Design review of a minibinder for a rhodanese-like protein

The target is a rhodanese-like domain-containing protein from Bacteroidales.

Target sequence: MKRLRNYFVMLTVAILALFGTSCSSDDSEELGPFVEYTEAQTFYDTYTSYKGAKALIDTREKSKYDAGHLEGADNMPADIYNTSDDNAQWSKDLLAKYPTNTCLFFYGTTSFQMTKAVAGRASRIGYGKENSRIYSKGYDALKSVWK

Starting sequence of the 74-residue binder: NEKIRILKRMLKILEDKLDEIQRMIIEAAKSGNSEERRILEEIKEILLPIETYLFNELIRLQREERRQQRQQNQ

This is the structural model for those sequences.
Amino acid sequence: MKRLRNYFVMLTVAILALFGTSCSSDDSEELGPFVEYTEAQTFYDTYTSYKGAKALIDTREKSKYDAGHLEGADNMPADIYNTSDDNAQWSKDLLAKYPTNTCLFFYGTTSFQMTKAVAGRASRIGYGKENSRIYSKGYDALKSVWK
Amino acid sequence: NEKIRILKRMLKILEDKLDEIQRMIIEAAKSGNSEERRILEEIKEILLPIETYLFNELIRLQREERRQQRQQNQ
């Protein structure tokens, strides 16, 4: 517990060093549209019972996917830390793999921002809201239900 | 530019640590350690909004950088 507390203190100090009046973050909240699931069992049940064309997509980096992923998941790593560059190529790769009538089921890390950004992009490039679905609490929580 | 680099590094570290915390929550639940599980859940709930803030700030700065580059290319 002391290691986690020290990590939390370090993060708080780093945030204060970068903190200003945070008024411009509202301009960057365009992550949707997508269908969001916060319950792992609901996401699993919806995916397994879905009758149309579907894909399960792991948005985490390759090293995390290789260490463990949901059975049947396709790895399509999305680098949110390079948002201006990865959008075009990642989107081309997605469209090359899956017709736009495919229902895409995305999951990612416990840090949900990457998955939301990816799902919203998929929706906007042609899949639409109903074909862009996410579990927003990450692989480790999802794995525990998925068995 | 330098702020973007630092934000990317902070977000990567936080992403990895949030995954670690989630795994610790799962292990505490399996072991019946309900007090540790509750503490870890609270730490996660504190960290997630902080990450959201940093992520939004990164997006804002990257959009600003792109806008300035377009103006310079005119």

All structures and binding outcomes here are computed rather than measured.

In step 1, K8V+I39A+E51D shifts predicted binding favorably relative to the starting design. On binder helix 1, Val8 still rests against target Tyr81 but loses the lysine's hydrogen bond to its backbone. On helix 2, Ala39 lets go of target Met1, while the shorter Asp51 keeps the hydrogen bond to target Ser111. Binder Phe55 trades target Ile80 for Met114, and binder Lys12 loses both a salt bridge to target Glu61 and a like-charge approach to target Lys64. The helices may sit more comfortably, but no single replacement can take the credit. This variant becomes the parent, the best design so far and the base for further edits.

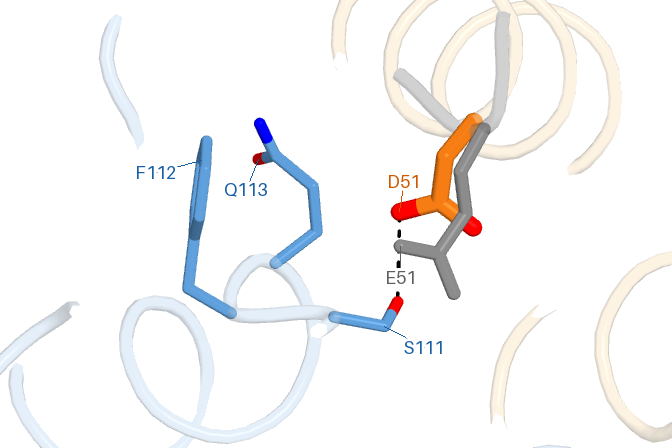
E51D is shown with the old side chain in gray, the new one in orange, and target Ser111, Phe112 and Gln113 in blue. Only one of the repeated predictions is pictured each time, with dashes for its possible hydrogen bonds; the text counts only contacts that most of the models share.

In step 2, the K12Q+E15I+I26F variant looks like neither a better nor a worse predicted binder than the parent, which stays. Binder Ile15 gives up a salt bridge to target Lys64, but escapes the like charge of target Glu61 and still covers Thr109 and Ser111, so the electrostatic changes may cancel. As the pose shifts, binder Gln12 leaves target Tyr81 and only grazes Ile80, and binder Phe26 meets target Ser144 instead of Asp140.

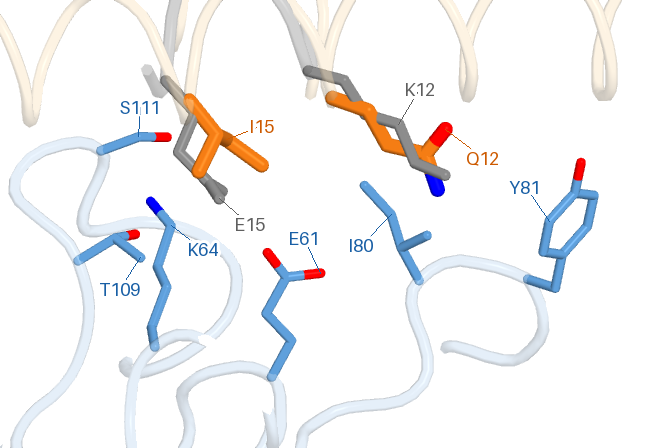
E15I and K12Q are shown with target Glu61, Lys64, Ile80, Tyr81, Thr109 and Ser111.

For step 3, I13L+F55V, the binding prediction is much weakened relative to the parent. Binder Val55 still touches target Gln113 and Met114 but no longer reaches Leu31, and binder Leu13 loses target Met10. Hydrogen bonds from binder Thr52 to target Gln113 and from binder Gln62 to target Thr83 also disappear. A small branched side chain probably underfills the space the phenyl ring occupies.

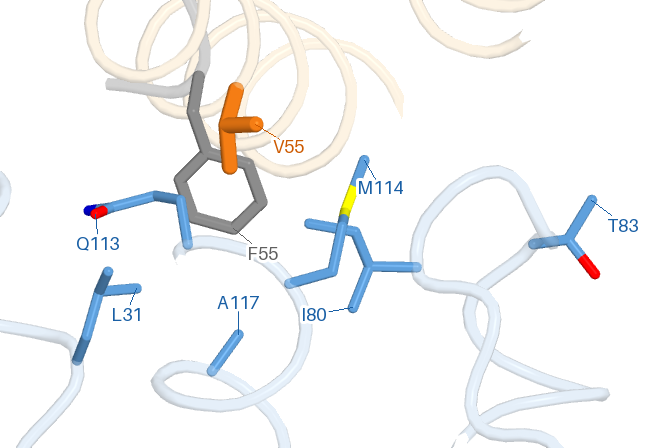
F55V is shown among target Leu31, Ile80, Thr83, Gln113, Met114 and Ala117.

In step 4, the effect of D19A+R23E+L54F on predicted binding is severely detrimental, and the binder cannot be placed reliably. In the parent, binder Asp19 forms a salt bridge with target Lys64 and hydrogen-bonds to the side chain and backbone of target Thr110, none of which alanine's methyl group can do. R23E turns the salt-bridge partner of target Asp140 into a like charge. Either change seems a likelier cause than the one at binder position 54, which has no lasting contact in the parent.

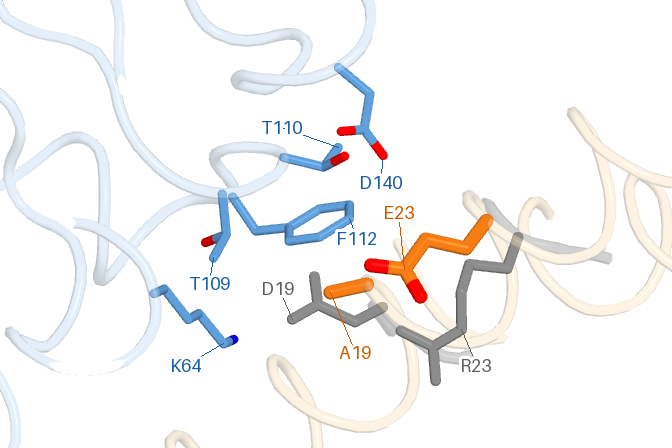
D19A and R23E are shown with target Lys64, Thr109, Thr110 and Asp140.

Step 5 is R23H+R60F+R63S, and the prediction, in short, is much worse. Binder His23, shorter than arginine and mostly uncharged, loses the salt bridge and packing with target Asp140. Binder Phe60 settles against target Ser24 and Asp26, while binder Ser63 gives up only glancing contacts. The bridge from binder Glu15 to target Lys64 also goes, but the lost Asp140 pairing is the more plausible cost, given step 2.

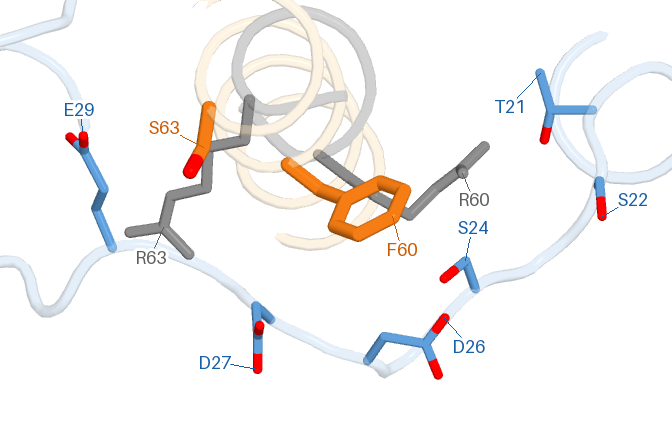
R60F and R63S are shown beside target Ser24, Asp26, Asp27 and Glu29.

In step 6, E15Y+R23N+M24V is predicted to reduce affinity sharply compared with the parent. Binder Tyr15 lies against target Tyr81, Ser111 and Met114 but cannot form a salt bridge with Lys64. Binder Asn23 merely brushes target Asp140, and binder position 24 stays out of contact. This again suggests that Asp140 needs a long, positive partner, although the bulk of tyrosine may contribute.

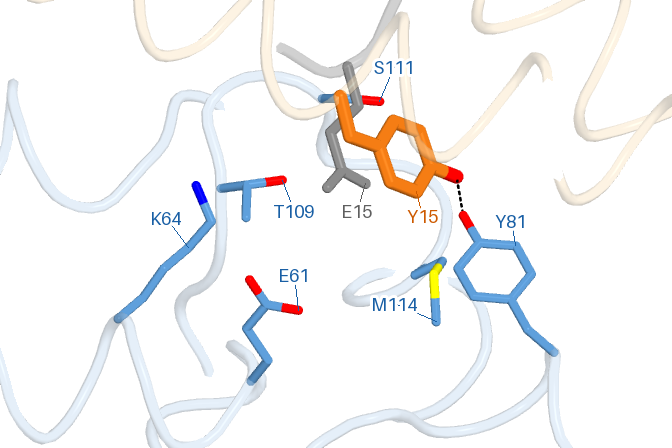
E15Y is shown with target Glu61, Lys64, Tyr81, Ser111 and Met114.

In step 7, E20G+Q22N+R60N, placed in the parent, shifts predicted binding very unfavorably and leaves no trustworthy pose. The parent's Gln22 lies against target Thr110, Asp140 and Ala141, which asparagine may be too short to reach. Binder Glu20 has no stable contact and Arg60 only faint ones, but glycine at 20 could loosen helix 1 right beside Asp19.

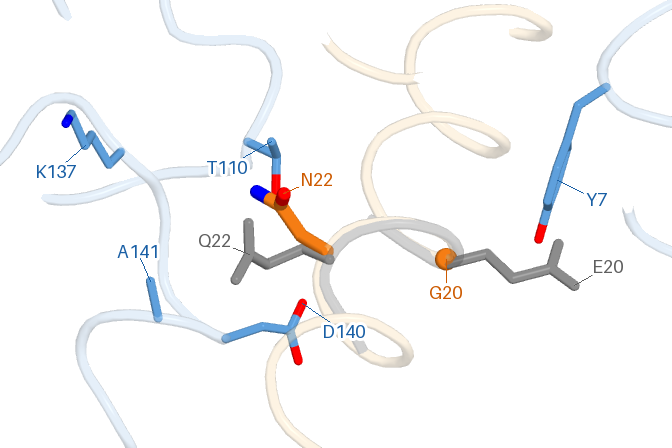
Q22N and E20G are laid onto the parent's pose near target Thr110, Asp140 and Ala141.

In step 8, the L18F+E20R+F55Y variant is modelled as a far worse binder than the parent. Binder Phe18 keeps target Thr110 but loses Ser111. Binder Tyr55 hydrogen-bonds to the backbone of target Ile80 but leaves Leu31 and Met114, while binder Arg20 finds no partner. The pose shifts, suggesting that added bulk at 18 or 55 displaces the helices in a way the new hydrogen bond does not repay.

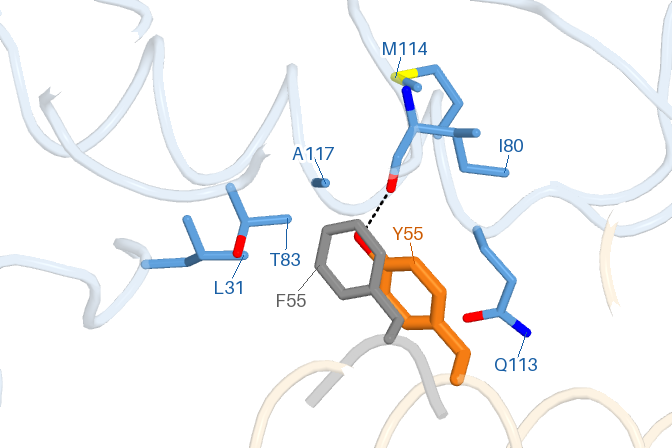
F55Y is shown among target Leu31, Ile80, Gln113 and Met114.

For step 9, K44A+D51E+F55K, computed binding is greatly weakened, with no dependable placement on the target. The parent's Lys44 only skims target Thr110, and D51E restores a residue that the starting design accommodates. Suspicion therefore falls mainly on binder Lys55, which would bring a positive charge between the hydrophobic target residues Leu31 and Met114.

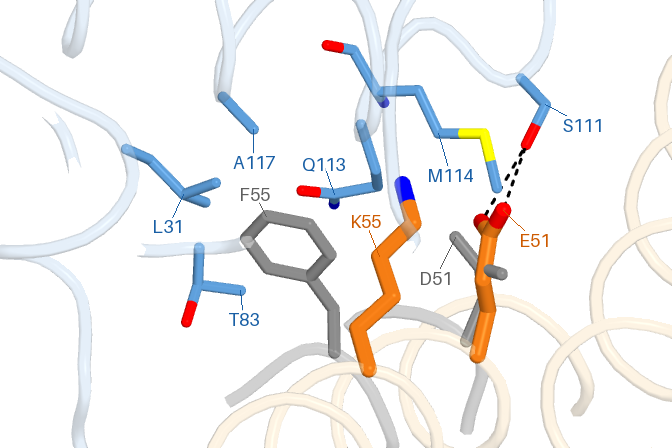
F55K and D51E are shown with target Leu31, Ser111, Gln113 and Met114.

In step 10, the predicted effect of L14V+D51S+Y53S on binding is about neutral, and the parent is kept. Binder Ser51 preserves the hydrogen bond to target Ser111, so this position seems not to need a charge. Binder Ser53 loses the tyrosine's contact with target Leu18, and binder position 14 stays off the interface. The pose shifts and binder Glu15 parts from target Lys64 and Thr109, at no evident net cost.

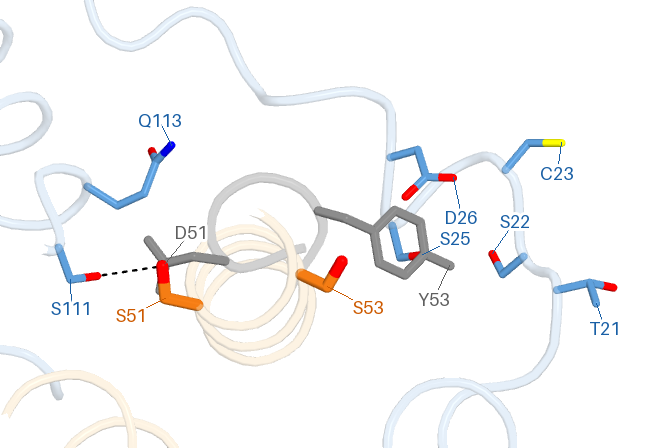
Y53S and D51S are shown with target Thr21, Ser22, Cys23, Ser111 and Gln113.

In a word, the prediction for step 11, E20N+M24S+L47F, is neutral. Binder Phe47 gains hydrophobic contact with target Phe8 and Leu11 in a shifted pose, while binder positions 20 and 24 remain without partners. Extra packing on the target's N-terminal helix appears to buy little here, and the parent stands.

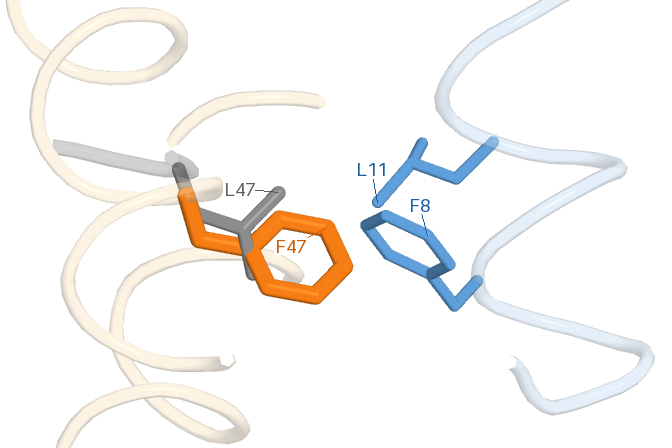
L47F is shown beside target Phe8 and Leu11.

In step 12, L18Q+L54Q+L58F is expected to reduce affinity greatly, and no reliable complex emerges. The parent's Leu18 sits on target Thr110 and Ser111, its Leu58 grazes target Ile80, and its Leu54 has no consistent target contact. Making leucines polar could weaken both the interface and the packing between the binder's helices, though the larger Phe58 cannot be excluded as a cause.

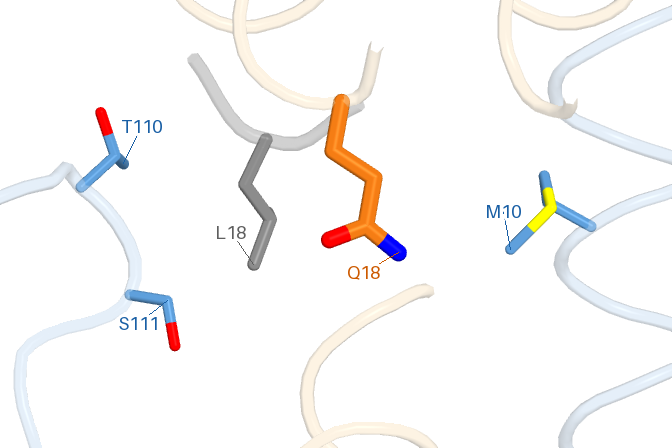
L18Q is laid onto the parent's pose beside target Met10, Thr110 and Ser111.

In step 13, T52I+F55E+Q62L shifts predicted binding unfavorably. Binder Ile52 and Leu62 give up hydrogen bonds to target Gln113 and Thr83, respectively, and offer only packing. Binder Glu55 loses target Leu31 but hydrogen-bonds to Ser111 and the backbone of Met114. These new bonds may partly compensate, which would explain why the setback is milder than in the earlier steps that replace Phe55.

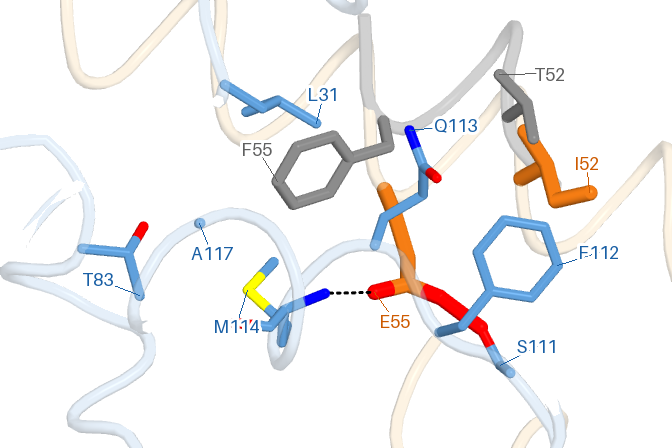
F55E and T52I are shown with target Leu31, Ser111, Phe112, Gln113 and Met114.

In step 14, the R5D+R60K variant looks like a better predicted binder than the parent and takes its place. Binder Asp5 just brushes target Tyr81, where arginine has no contact, and binder Lys60 drops faint contacts with target Thr21, Ser22 and Asp27. Elsewhere, binder Phe55 gains target Thr83 and binder Leu58 settles onto target Ile80. The replaced residues' own contacts do not explain the gain, which may come indirectly from closer seating against this target loop.

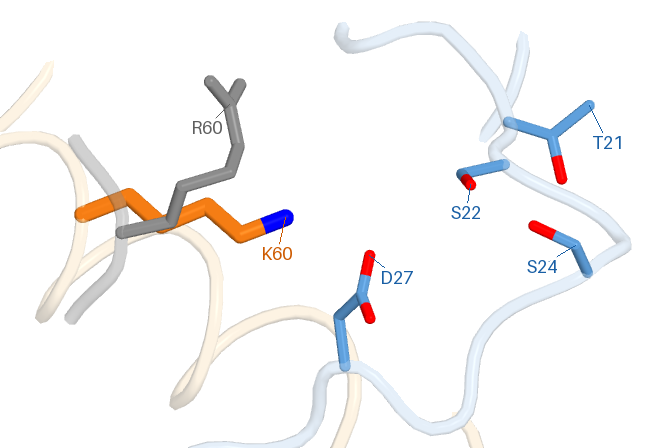
R60K is shown near target Thr21, Ser22, Ser24 and Asp27.

For step 15, I6M+F55L, the binding prediction is much weakened relative to the new parent. Binder position 6 is off the interface either way, which points toward Leu55. It retains target Gln113 but loses Leu31, Thr83 and Met114, and binder Gln62 loses its bond to the target Thr83 backbone. As with valine, hydrophobicity seems insufficient without the ring's breadth.

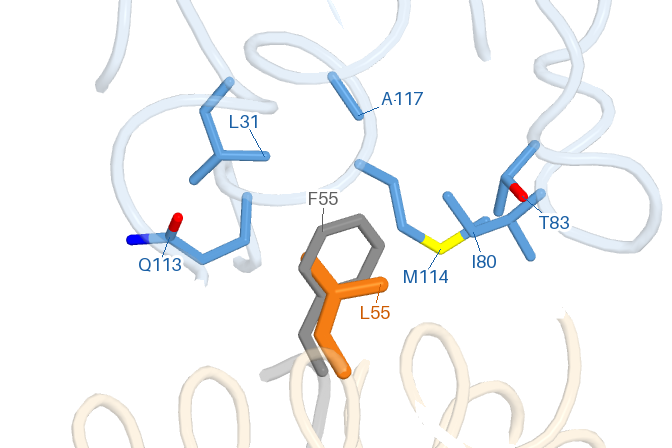
F55L is shown among target Leu31, Thr83, Gln113 and Met114.

In step 16, the effect of L7M+D19L+Q62V on computed binding is strongly detrimental, and the pose becomes uncertain. Binder Leu19 is close to aspartate in size but cannot make its polar bonds to target Lys64 and Thr110. Binder Val62 likewise cannot reproduce glutamine's hydrogen bonds to target Ile80, Tyr81 and Thr83. The parent's Leu7 has no regular target contact, so the lost polar anchors are the likely cause.

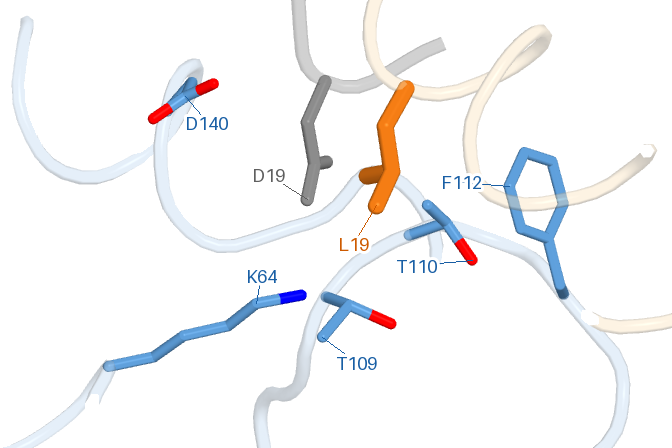
D19L is shown with target Lys64, Thr109, Thr110 and Asp140.

Summed up briefly, the prediction for step 17, E15D+L18M+L58F, is far worse. The local contacts do not explain it: binder Asp15 keeps target Lys64 and adds a hydrogen bond to Thr109, binder Met18 keeps target Thr110 and Ser111, and binder Phe58 adds target Tyr81 to Ile80. However, binder Ile4 loses target Tyr81, and binder Val8 and Leu11 lose target Ile80. Perhaps the larger ring crowds helix 1 away from that loop.

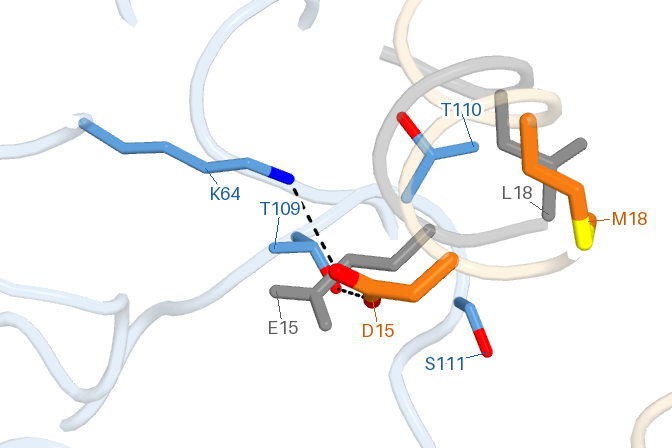
E15D and L18M are shown with target Lys64, Thr109, Thr110 and Ser111.

In step 18, Q22M+N56P is predicted to lower affinity steeply. Binder Met22 extends its contact from target Ala141 to Thr110 and Asp140, but binder Pro56 keeps only a light touch on target Ser28. Proline lacks the backbone hydrogen a helix relies on and probably distorts helix 2. Consistent with that, binder Thr52 loses its hydrogen bond to target Gln113 and binder Phe55 leaves target Thr83.

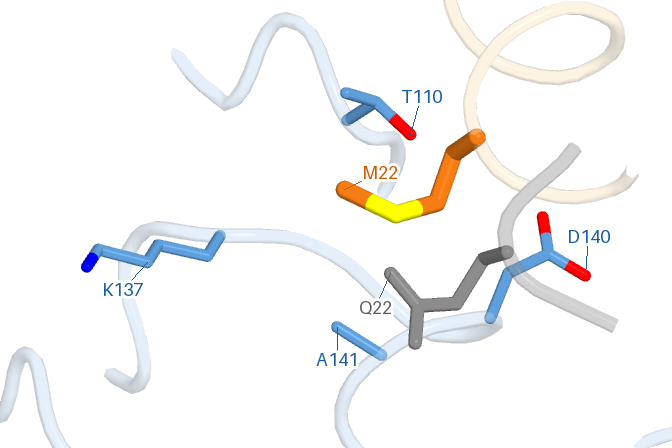
Q22M is shown beside target Thr110, Lys137, Asp140 and Ala141.

In step 19, D19E+I43V+T52V, placed in the parent, shifts expected binding very unfavorably. Binder Glu19 keeps the salt bridge to target Lys64 but loses the hydrogen bonds to Thr110, and the pose moves. Binder Val52 lacks the hydroxyl that bonds to target Gln113, while binder Val43 still touches target Phe8. Charge alone seems insufficient at 19, although the loss at 52 may share the blame.

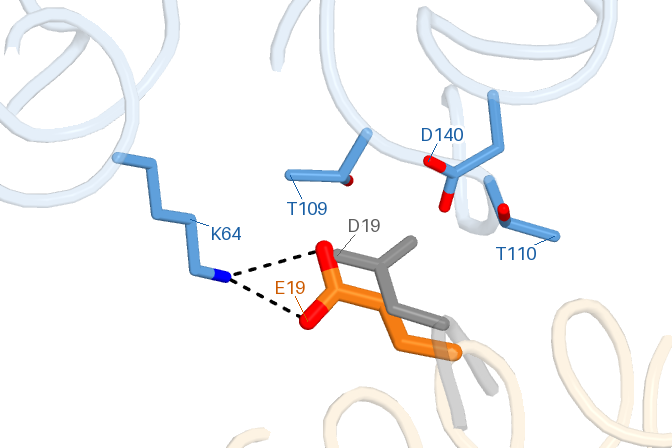
D19E is shown with target Lys64, Thr109, Thr110 and Asp140.

The best design is the one from step 14, which carries R5D+K8V+I39A+E51D+R60K. It is predicted to bind far better than the starting design, with a confidently modelled interface.

Final sequence: NEKIDILVRMLKILEDKLDEIQRMIIEAAKSGNSEERRALEEIKEILLPIDTYLFNELIKLQREERRQQRQQNQ

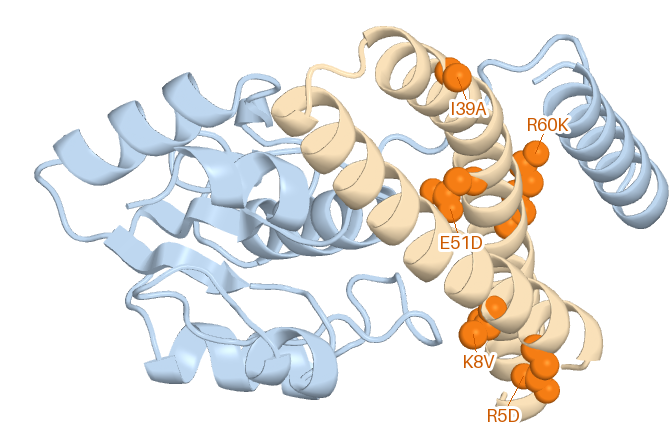
The final complex is shown with the target in pale blue, the binder in pale orange, and side chains that differ from the start as orange spheres.

Because the replacements come in groups, preferences at single positions remain inferences. On binder helix 1, the predictions favor Asp19, whose short carboxylate reaches both target Lys64 and Thr110, and Arg23, a long cation opposite target Asp140. They also favor keeping binder Leu18 against target Thr110 and Ser111, and aliphatic side chains at binder positions 4, 8 and 11 around target Ile80 and Tyr81. The salt bridge from binder Glu15 appears dispensable, though only the variant with isoleucine there holds level, while those with tyrosine or aspartate do not.

On helix 2, the predictions favor Phe55, whose ring spans target Leu31, Thr83, Gln113 and Met114; every variant replacing it fares worse. Around it they favor hydrogen-bonding side chains on the binder: a short Asp or Ser at 51 for target Ser111, Thr52 for target Gln113, and Gln62 for the target loop from Ile80 to Thr83. They show little net response to added packing on the target's N-terminal helix. They disfavor designs that exchange the polar anchors for hydrophobic residues, remove the positive charge at 23, enlarge Leu18 or Leu58, or put glycine or proline inside the binder's helices.